# Nanobody design against a methylated-DNA--[protein]-cysteine S-methyltransferase

The target is methylated-DNA--[protein]-cysteine S-methyltransferase from Verrucomicrobiota.

Target sequence: MLCYDTYVLGNLTCTYVFTDVGLVSFEPEAKATKWRPSADWRRRLDDHFSGKSKLTDFDMAGTAFQKTVWRAIADIPRGETRTYTELAQIVGKPKAARAVASACAQNPLLFVIPCHRVVAKHGLGGYKYGTALKQQLLEQELC

Starting nanobody, numbered sequentially along the chain: DVQLQASGGGSVQAGGSLRLSCVASQNSLRAFSSGWYRQVPGSQRERVALILLGLTSYAGSVEGRFTISRDNAKNSIYLQMNNLKPEDSAVYYCRAETRDTYWGQGTQVTVSS

Backbone model:
Amino acid sequence: MLCYDTYVLGNLTCTYVFTDVGLVSFEPEAKATKWRPSADWRRRLDDHFSGKSKLTDFDMAGTAFQKTVWRAIADIPRGETRTYTELAQIVGKPKAARAVASACAQNPLLFVIPCHRVVAKHGLGGYKYGTALKQQLLEQELC
Amino acid sequence: DVQLQASGGGSVQAGGSLRLSCVASQNSLRAFSSGWYRQVPGSQRERVALILLGLTSYAGSVEGRFTISRDNAKNSIYLQMNNLKPEDSAVYYCRAETRDTYWGQGTQVTVSS
Repeated sequence: MLCYDTYVLGNLTCTYVFTDVGLVSFEPEAKATKWRPSADWRRRLDDHFSGKSKLTDFDMAGTAFQKTVWRAIADIPRGETRTYTELAQIVGKPKAARAVASACAQNPLLFVIPCHRVVAKHGLGGYKYGTALKQQLLEQELC
Repeated sequence: DVQLQASGGGSVQAGGSLRLSCVASQNSLRAFSSGWYRQVPGSQRERVALILLGLTSYAGSVEGRFTISRDNAKNSIYLQMNNLKPEDSAVYYCRAETRDTYWGQGTQVTVSS
């Protein structure tokens, strides 16, 4: 059964979807959805964003390669980065850096899976919501 | 396009307080981050305070004296500046990050000793 709720991060009203298996999506937009409203996950998200615990229960749609990449990104600690090439090595596909970058762009769990922590060898690389935001996220994590 | 309107600057003696306001011209500003920056002539803008995804941070030089806040109903962010010092004198700019970067026009703060 697909459930949904909204979650406020500062000035954003985000929309997320979950199942009894885990988190399906987290998006920075208030969306009308036909899924069942449920507040059951609100504390888990509070604990995740406050750093009290780390979410690990995901029910993402994607290829096996994409899910492997997203789970590897989820393991990058706050204040650290990995290059696309390093992440490709970590997931056992050392020549697949472009495919890793494509998987980052398809991240279904914005902020929860910290794709802003994946960077190019010589610079930030891209980010779905702009490189200025990516830089602010990384800078805040170094404080 | 989003227009940011900063106000609340002025002249004050050292030890005084000011409250800056920044209003977005759109009905609802959906920003990933909002903040206050300041600039003295001949220097680069420096970040003073930031709200990023609900978490606040401050430059070390203002921590404990300045407080950033937001009023979503008024589409506004504020900077409460207490115990002002002459080195706080600058033009203060608000900034918002959506997918794009938006700056306010600035408001002058002058602190006399």

All structures and binding outcomes here are computed predictions, and none comes from a laboratory measurement.

## CDR1 and CDR2 at the target's loops and strands

In the model, R30S+G54W appears to weaken binding relative to the starting nanobody, which remains the working design. The binder's R30 only grazes target N11 and L12, whereas S30 hydrogen-bonds to the backbone of target T13. In CDR2, G54 skims target G10, while W54 lies against target L9, F49, F111 and L137. New hydrogen bonds reach target N11, but the salt bridge from binder R47 to target E139 disappears. The added contacts do not explain the decline, though fitting a tryptophan may shift the pose.

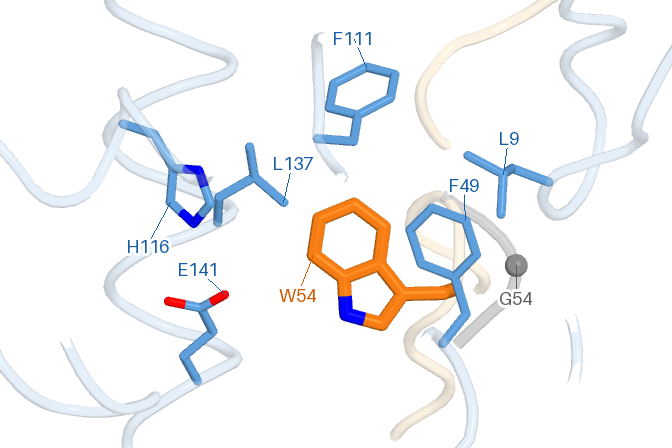
G54W near target L9, F49, F111 and L137, with the old binder overlaid on the new pose (old side chain gray, new one orange, target residues blue). Each close-up shows one of several predicted models, with close polar atoms joined by dashes; some don't hold up in repeat predictions, and the text doesn't count them.

The L29S+F32M change is predicted to hurt binding badly. The binder's L29 makes a backbone hydrogen bond to target N11, which S29 gives up. Its F32 nestles among target L12, P28, F111, Y129 and L133, and M32 keeps these neighbors except F111. A flexible methionine probably fills this hydrophobic, partly aromatic patch less well than a ring, although either mutation could be responsible.

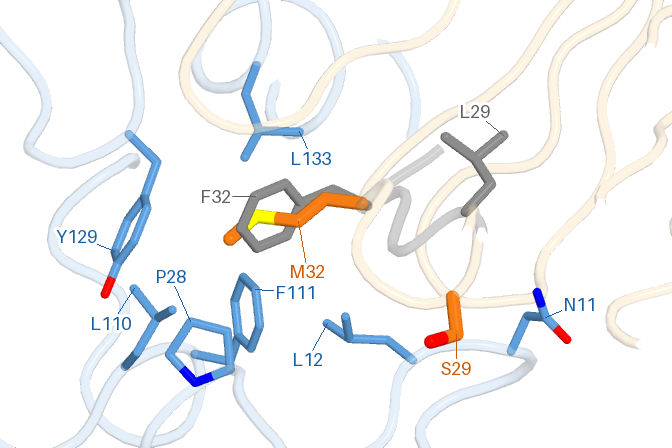
L29S and F32M beside target N11, L12, P28, F111, Y129 and L133.

## Around the target's Y129, Q136 and Q140

L52K+R99K is likely a major setback for binding. In the working design, CDR2's L52 rests on target Q136, L137 and Q140, and CDR3's R99 lies against target Y129. The candidate has no reliable predicted pose, so its contacts are unknown. Lysine at 52 would bring a charge next to target L137, and lysine at 99 lacks the flat guanidinium group that can suit an aromatic neighbor.

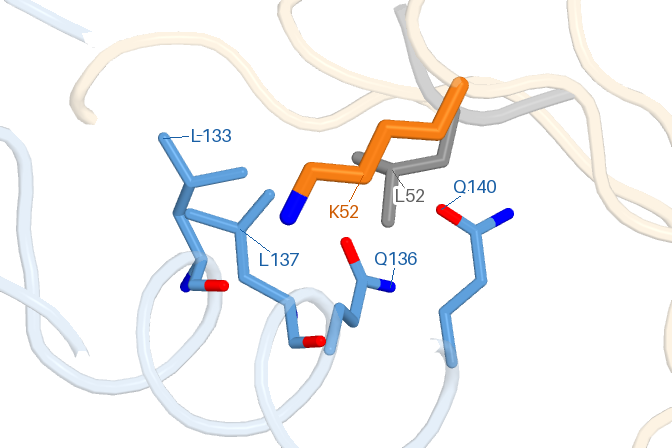
L52K, overlaid on the working design's pose, near target L133, Q136, L137 and Q140.

With L52Q+R99Y, the binder is expected to bind far more weakly than the working design. The same binder positions change, and again the model cannot place the nanobody with confidence. Glutamine is uncharged but polar, so it may be a poor substitute for leucine against target L137. Tyrosine could in principle stack with target Y129, but its effect cannot be separated from the loss of L52.

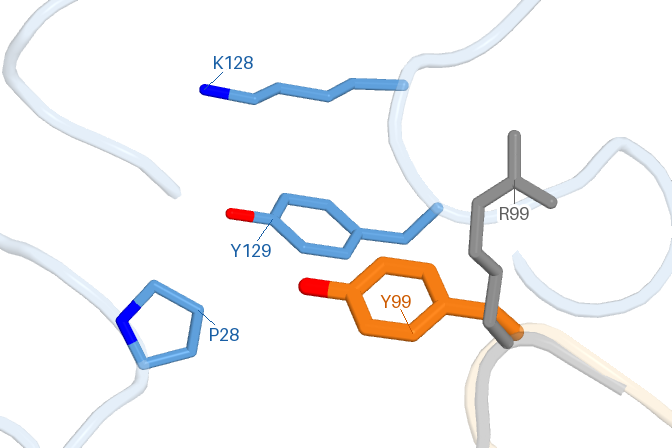
R99Y, overlaid on the working design's pose, near target P28, K128 and Y129.

In the model, L52Y+L53F appears to leave the binder much worse at binding the target. These CDR2 leucines sit side by side, L52 on the target's helical surface and L53 against target F111. With both made aromatic, no dependable pose emerges. The rings may be too bulky here, which would mean that shape matters as well as hydrophobicity.

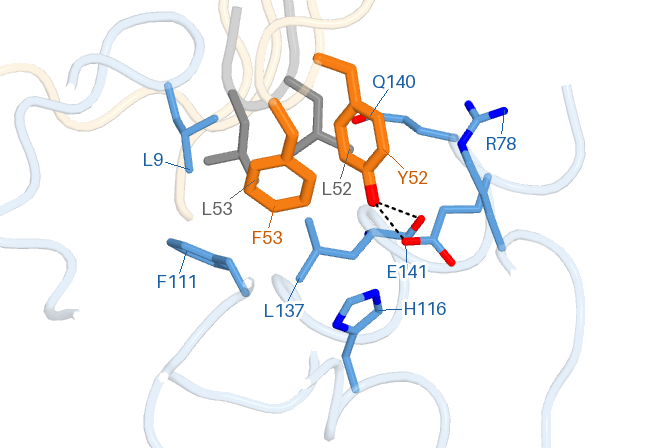
L52Y and L53F with target L9, F111, L137 and Q140.

The S33T+R95M change sharply reduces predicted binding. In CDR1, S33 hydrogen-bonds to target Q136, while CDR3's R95 only brushes target A132 and Q136. The candidate's placement is too uncertain to read contacts from. Threonine keeps the hydroxyl but adds a methyl group that could crowd the site, and methionine offers little hydrogen bonding to a glutamine.

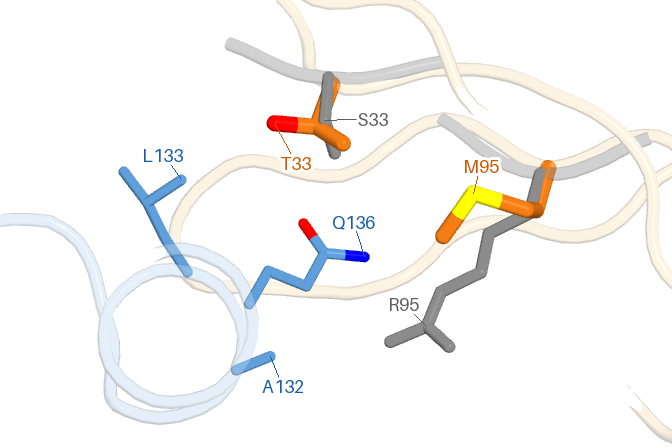
S33T and R95M, overlaid on the working design's pose, near target A132, L133 and Q136.

S57G+R95W is likely a large step backward for binding. The binder's S57 has no consistent target contact and R95 only marginal ones, yet the model finds no convincing pose once they are replaced. Glycine may loosen CDR2, or tryptophan may be too large beside target Q136. The working design is still the starting nanobody.

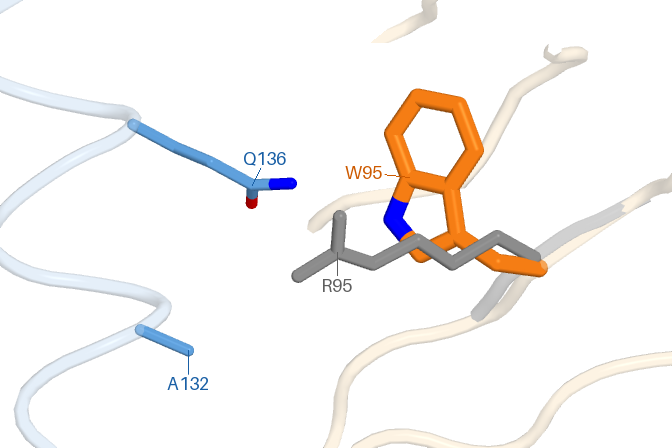
R95W, overlaid on the working design's pose, near target A132 and Q136.

## CDR1 near the target's N11, and the edge of CDR2

The A31F+L55R candidate is predicted to bind more weakly than the working design. At binder position 31, phenylalanine makes the same glancing contact with target N11 and L12 as alanine. In CDR2, L55 leans on target Q140, whereas R55 hydrogen-bonds to the backbone of target F49 and comes close to target R78. Repulsion between the arginines may outweigh the new bond.

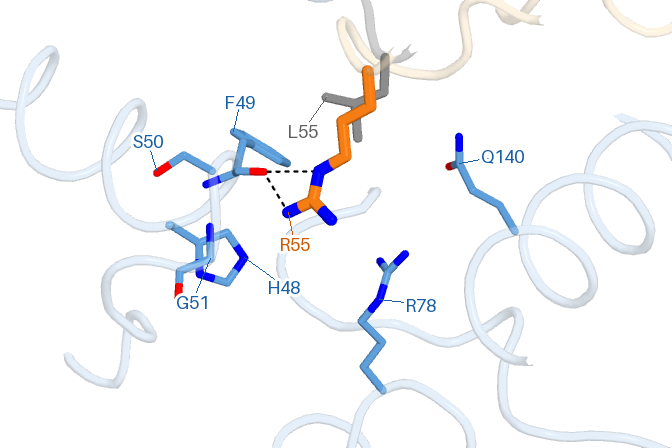
L55R among target F49, R78 and Q140.

In the model, R30N+A31L appears to strengthen binding, and it becomes the working design. Both original CDR1 residues make only faint contact with target N11 and L12. Now N30 settles against target L12 and hydrogen-bonds to the backbones of target T13 and P28, while L31 forms a backbone-to-backbone hydrogen bond with target N11. The binder's L55 also gains a backbone hydrogen bond to target Q140. Asparagine's short amide seems suited to this exposed backbone, but the mutations share the credit.

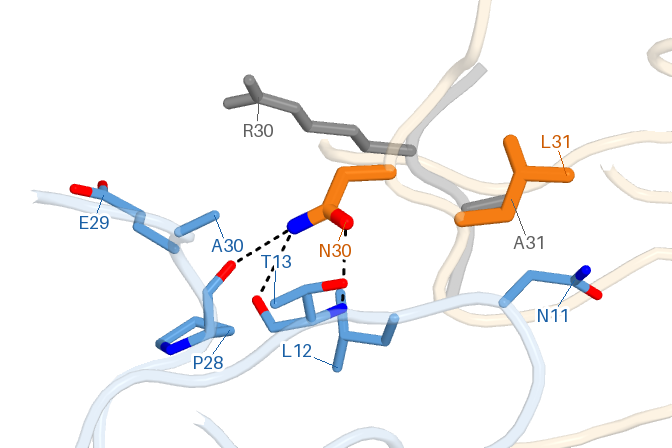
R30N and A31L beside target N11, L12, T13 and P28.

The N30K+S34T change is predicted to hurt binding. The binder's K30 trades the asparagine's backbone partners for a salt bridge with target E29, and T34 hydrogen-bonds to target N11, which S34 hardly reaches. Meanwhile, binder R99 loses its own salt bridge to target E29, and the backbone hydrogen bonds of binder L31 and L55 vanish. Despite some new contacts elsewhere, the lysine may simply take over an existing charge partner at the cost of a close CDR1 fit.

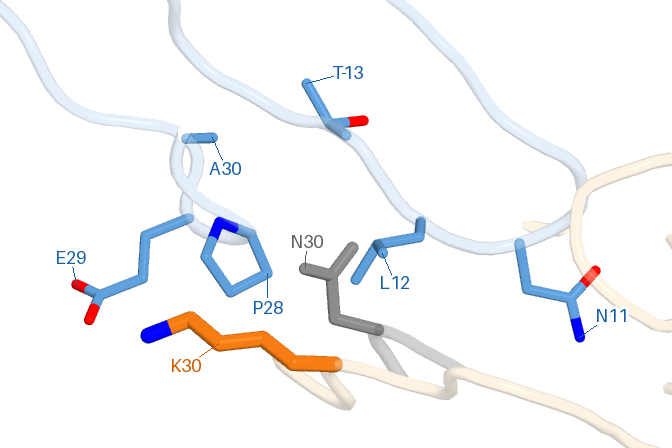
N30K near target L12, T13, P28 and E29.

## CDR3 and CDR2 along the target's helical surface

T56P+E97I is likely an improvement in binding, and both mutations carry forward. In CDR3, E97 sits loosely by target A132, L133 and Q136, whereas I97 fits against A132 and L133, nonpolar residues that should prefer a hydrocarbon to a carboxylate. Binder position 56 has no steady target contact as threonine or proline, though proline could stiffen CDR2. The binder's F32 also reaches target L110. The bridge from binder R47 to target E139 is lost, so it appears dispensable here.

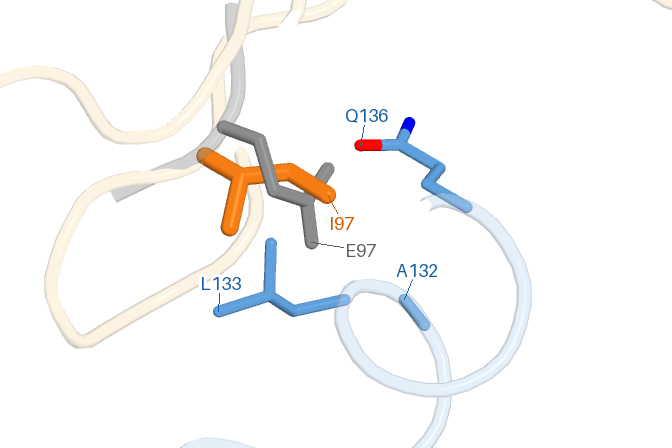
E97I next to target A132, L133 and Q136.

With L52I+G54K, the binder is expected to bind far more weakly than the working design. Its I52 still meets target Q136 and Q140 and adds a backbone hydrogen bond to Q140, but loses leucine's contact with target L137. Binder K54 lies against target L9, where glycine left room, and binder L53 loses touch with target L12. Isoleucine branches closer to the backbone and may not reach far enough, while lysine brings charge to a nonpolar spot.

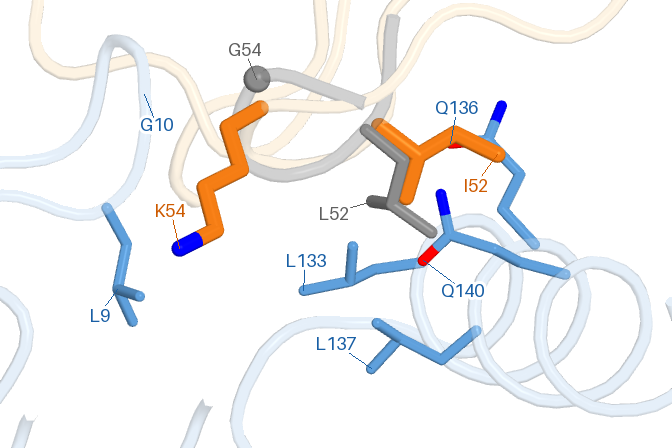
L52I and G54K near target L9, G10, Q136, L137 and Q140.

## CDR1 and CDR3 between the target's N11 and Q136

In the model, F32I+S33A appears to weaken binding severely. It removes the binder's aromatic ring from the patch formed by target L12, P28, L110, F111, Y129 and L133, along with the hydroxyl that bonds to target Q136. No trustworthy pose results. Like methionine, isoleucine is hydrophobic but may lack the breadth to fill the patch.

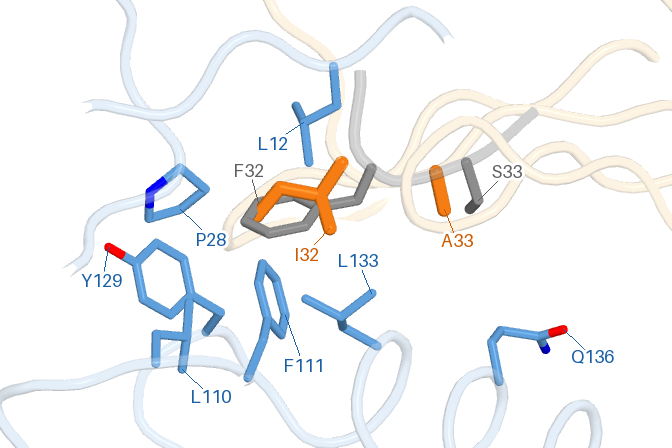
F32I and S33A with target L12, P28, F111, Y129, L133 and Q136.

The L31K+L55Q change is predicted to do great harm to binding. In the working design, L31 rests against target N11 and pairs with its backbone, and L55 makes a backbone hydrogen bond to target Q140. The model cannot settle on a pose for the candidate. Other residues can make backbone bonds, so these leucines may matter through packing or loop shape.

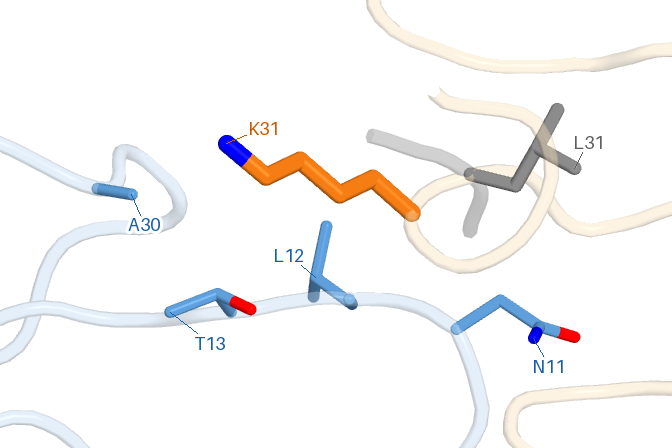
L31K, overlaid on the working design's pose, near target N11, L12, T13 and A30.

R95H+T101I is likely a gain for binding, and it becomes the working design. In CDR3, H95 hydrogen-bonds to target Q136, which arginine only skirted, and I101 presses against target A132, which threonine scarcely met. A compact polar ring plausibly suits Q136 better than arginine, methionine or tryptophan, while isoleucine extends the nonpolar cover begun by binder I97. Binder R47 regains target E139 and binder R70 hydrogen-bonds to target N11, although contacts with target L110 and L12 are lost from binder F32 and L53, respectively.

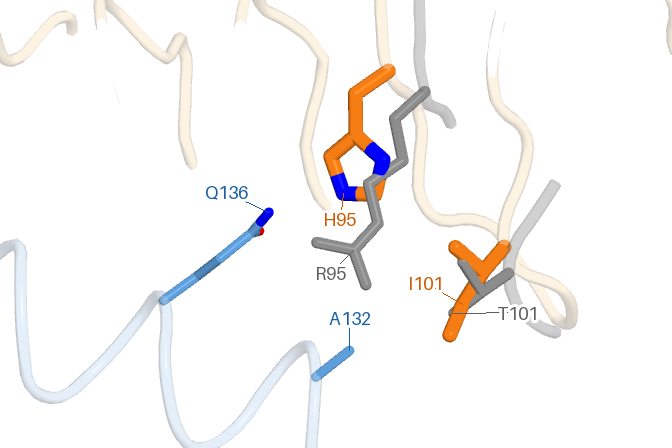
R95H and T101I beside target A132 and Q136.

The L31A+H95R candidate is predicted to bind far more weakly than the working design. Both binder positions revert to their starting residues: A31 loses the packing and backbone bond with target N11, and R95 loses the hydrogen bond to target Q136. Binder R47, N72 and I97 also let go of target E139, N11 and L133, respectively. This supports keeping L31 and H95 without showing which matters more.

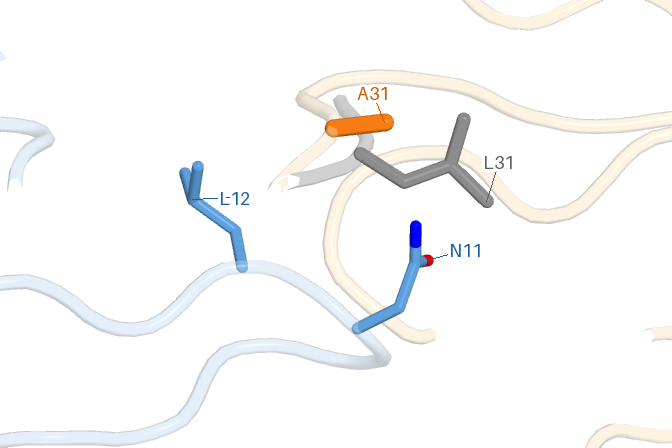
L31A near target N11 and L12.

## The whole interface

The best design carries R30N+A31L+T56P+R95H+E97I+T101I. It has a confidently modelled interface and is predicted to bind far better than the starting nanobody.

Final sequence: DVQLQASGGGSVQAGGSLRLSCVASQNSLNLFSSGWYRQVPGSQRERVALILLGLPSYAGSVEGRFTISRDNAKNSIYLQMNNLKPEDSAVYYCHAITRDIYWGQGTQVTVSS

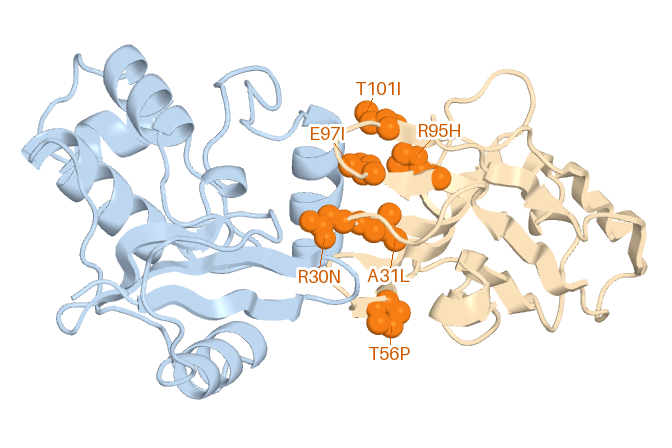
The final complex, with the target pale blue, the binder pale orange and the side chains that differ from the start as orange spheres.

Because every candidate pairs mutations, preferences at single positions are inferences. The predictions favor an aromatic F32 in the target's patch of L12, P28, F111, Y129 and L133. In CDR2, they favor leucines: L52 against target Q136, L137 and Q140, L53 against target L9 and F111, and L55 beside target Q140. In CDR3, nonpolar I97 and I101 suit target A132, with I97 also covering target L133.

On the polar side, the predictions favor hydrogen-bond partners for target Q136, supplied by binder S33, Y37 and H95. The binder's N30 bonds to the backbone of target T13, and its L31, R70 and N72 engage target N11. Binder R99 and R47 pair with target E29 and E139, though the latter bridge comes and goes.

The predictions argue against replacing binder F32 or L52, even with other hydrophobic residues. They also disfavor large side chains in place of binder G54, methionine or tryptophan at 95, a lysine at 30 competing for target E29, and positive charge at 55 near target R78.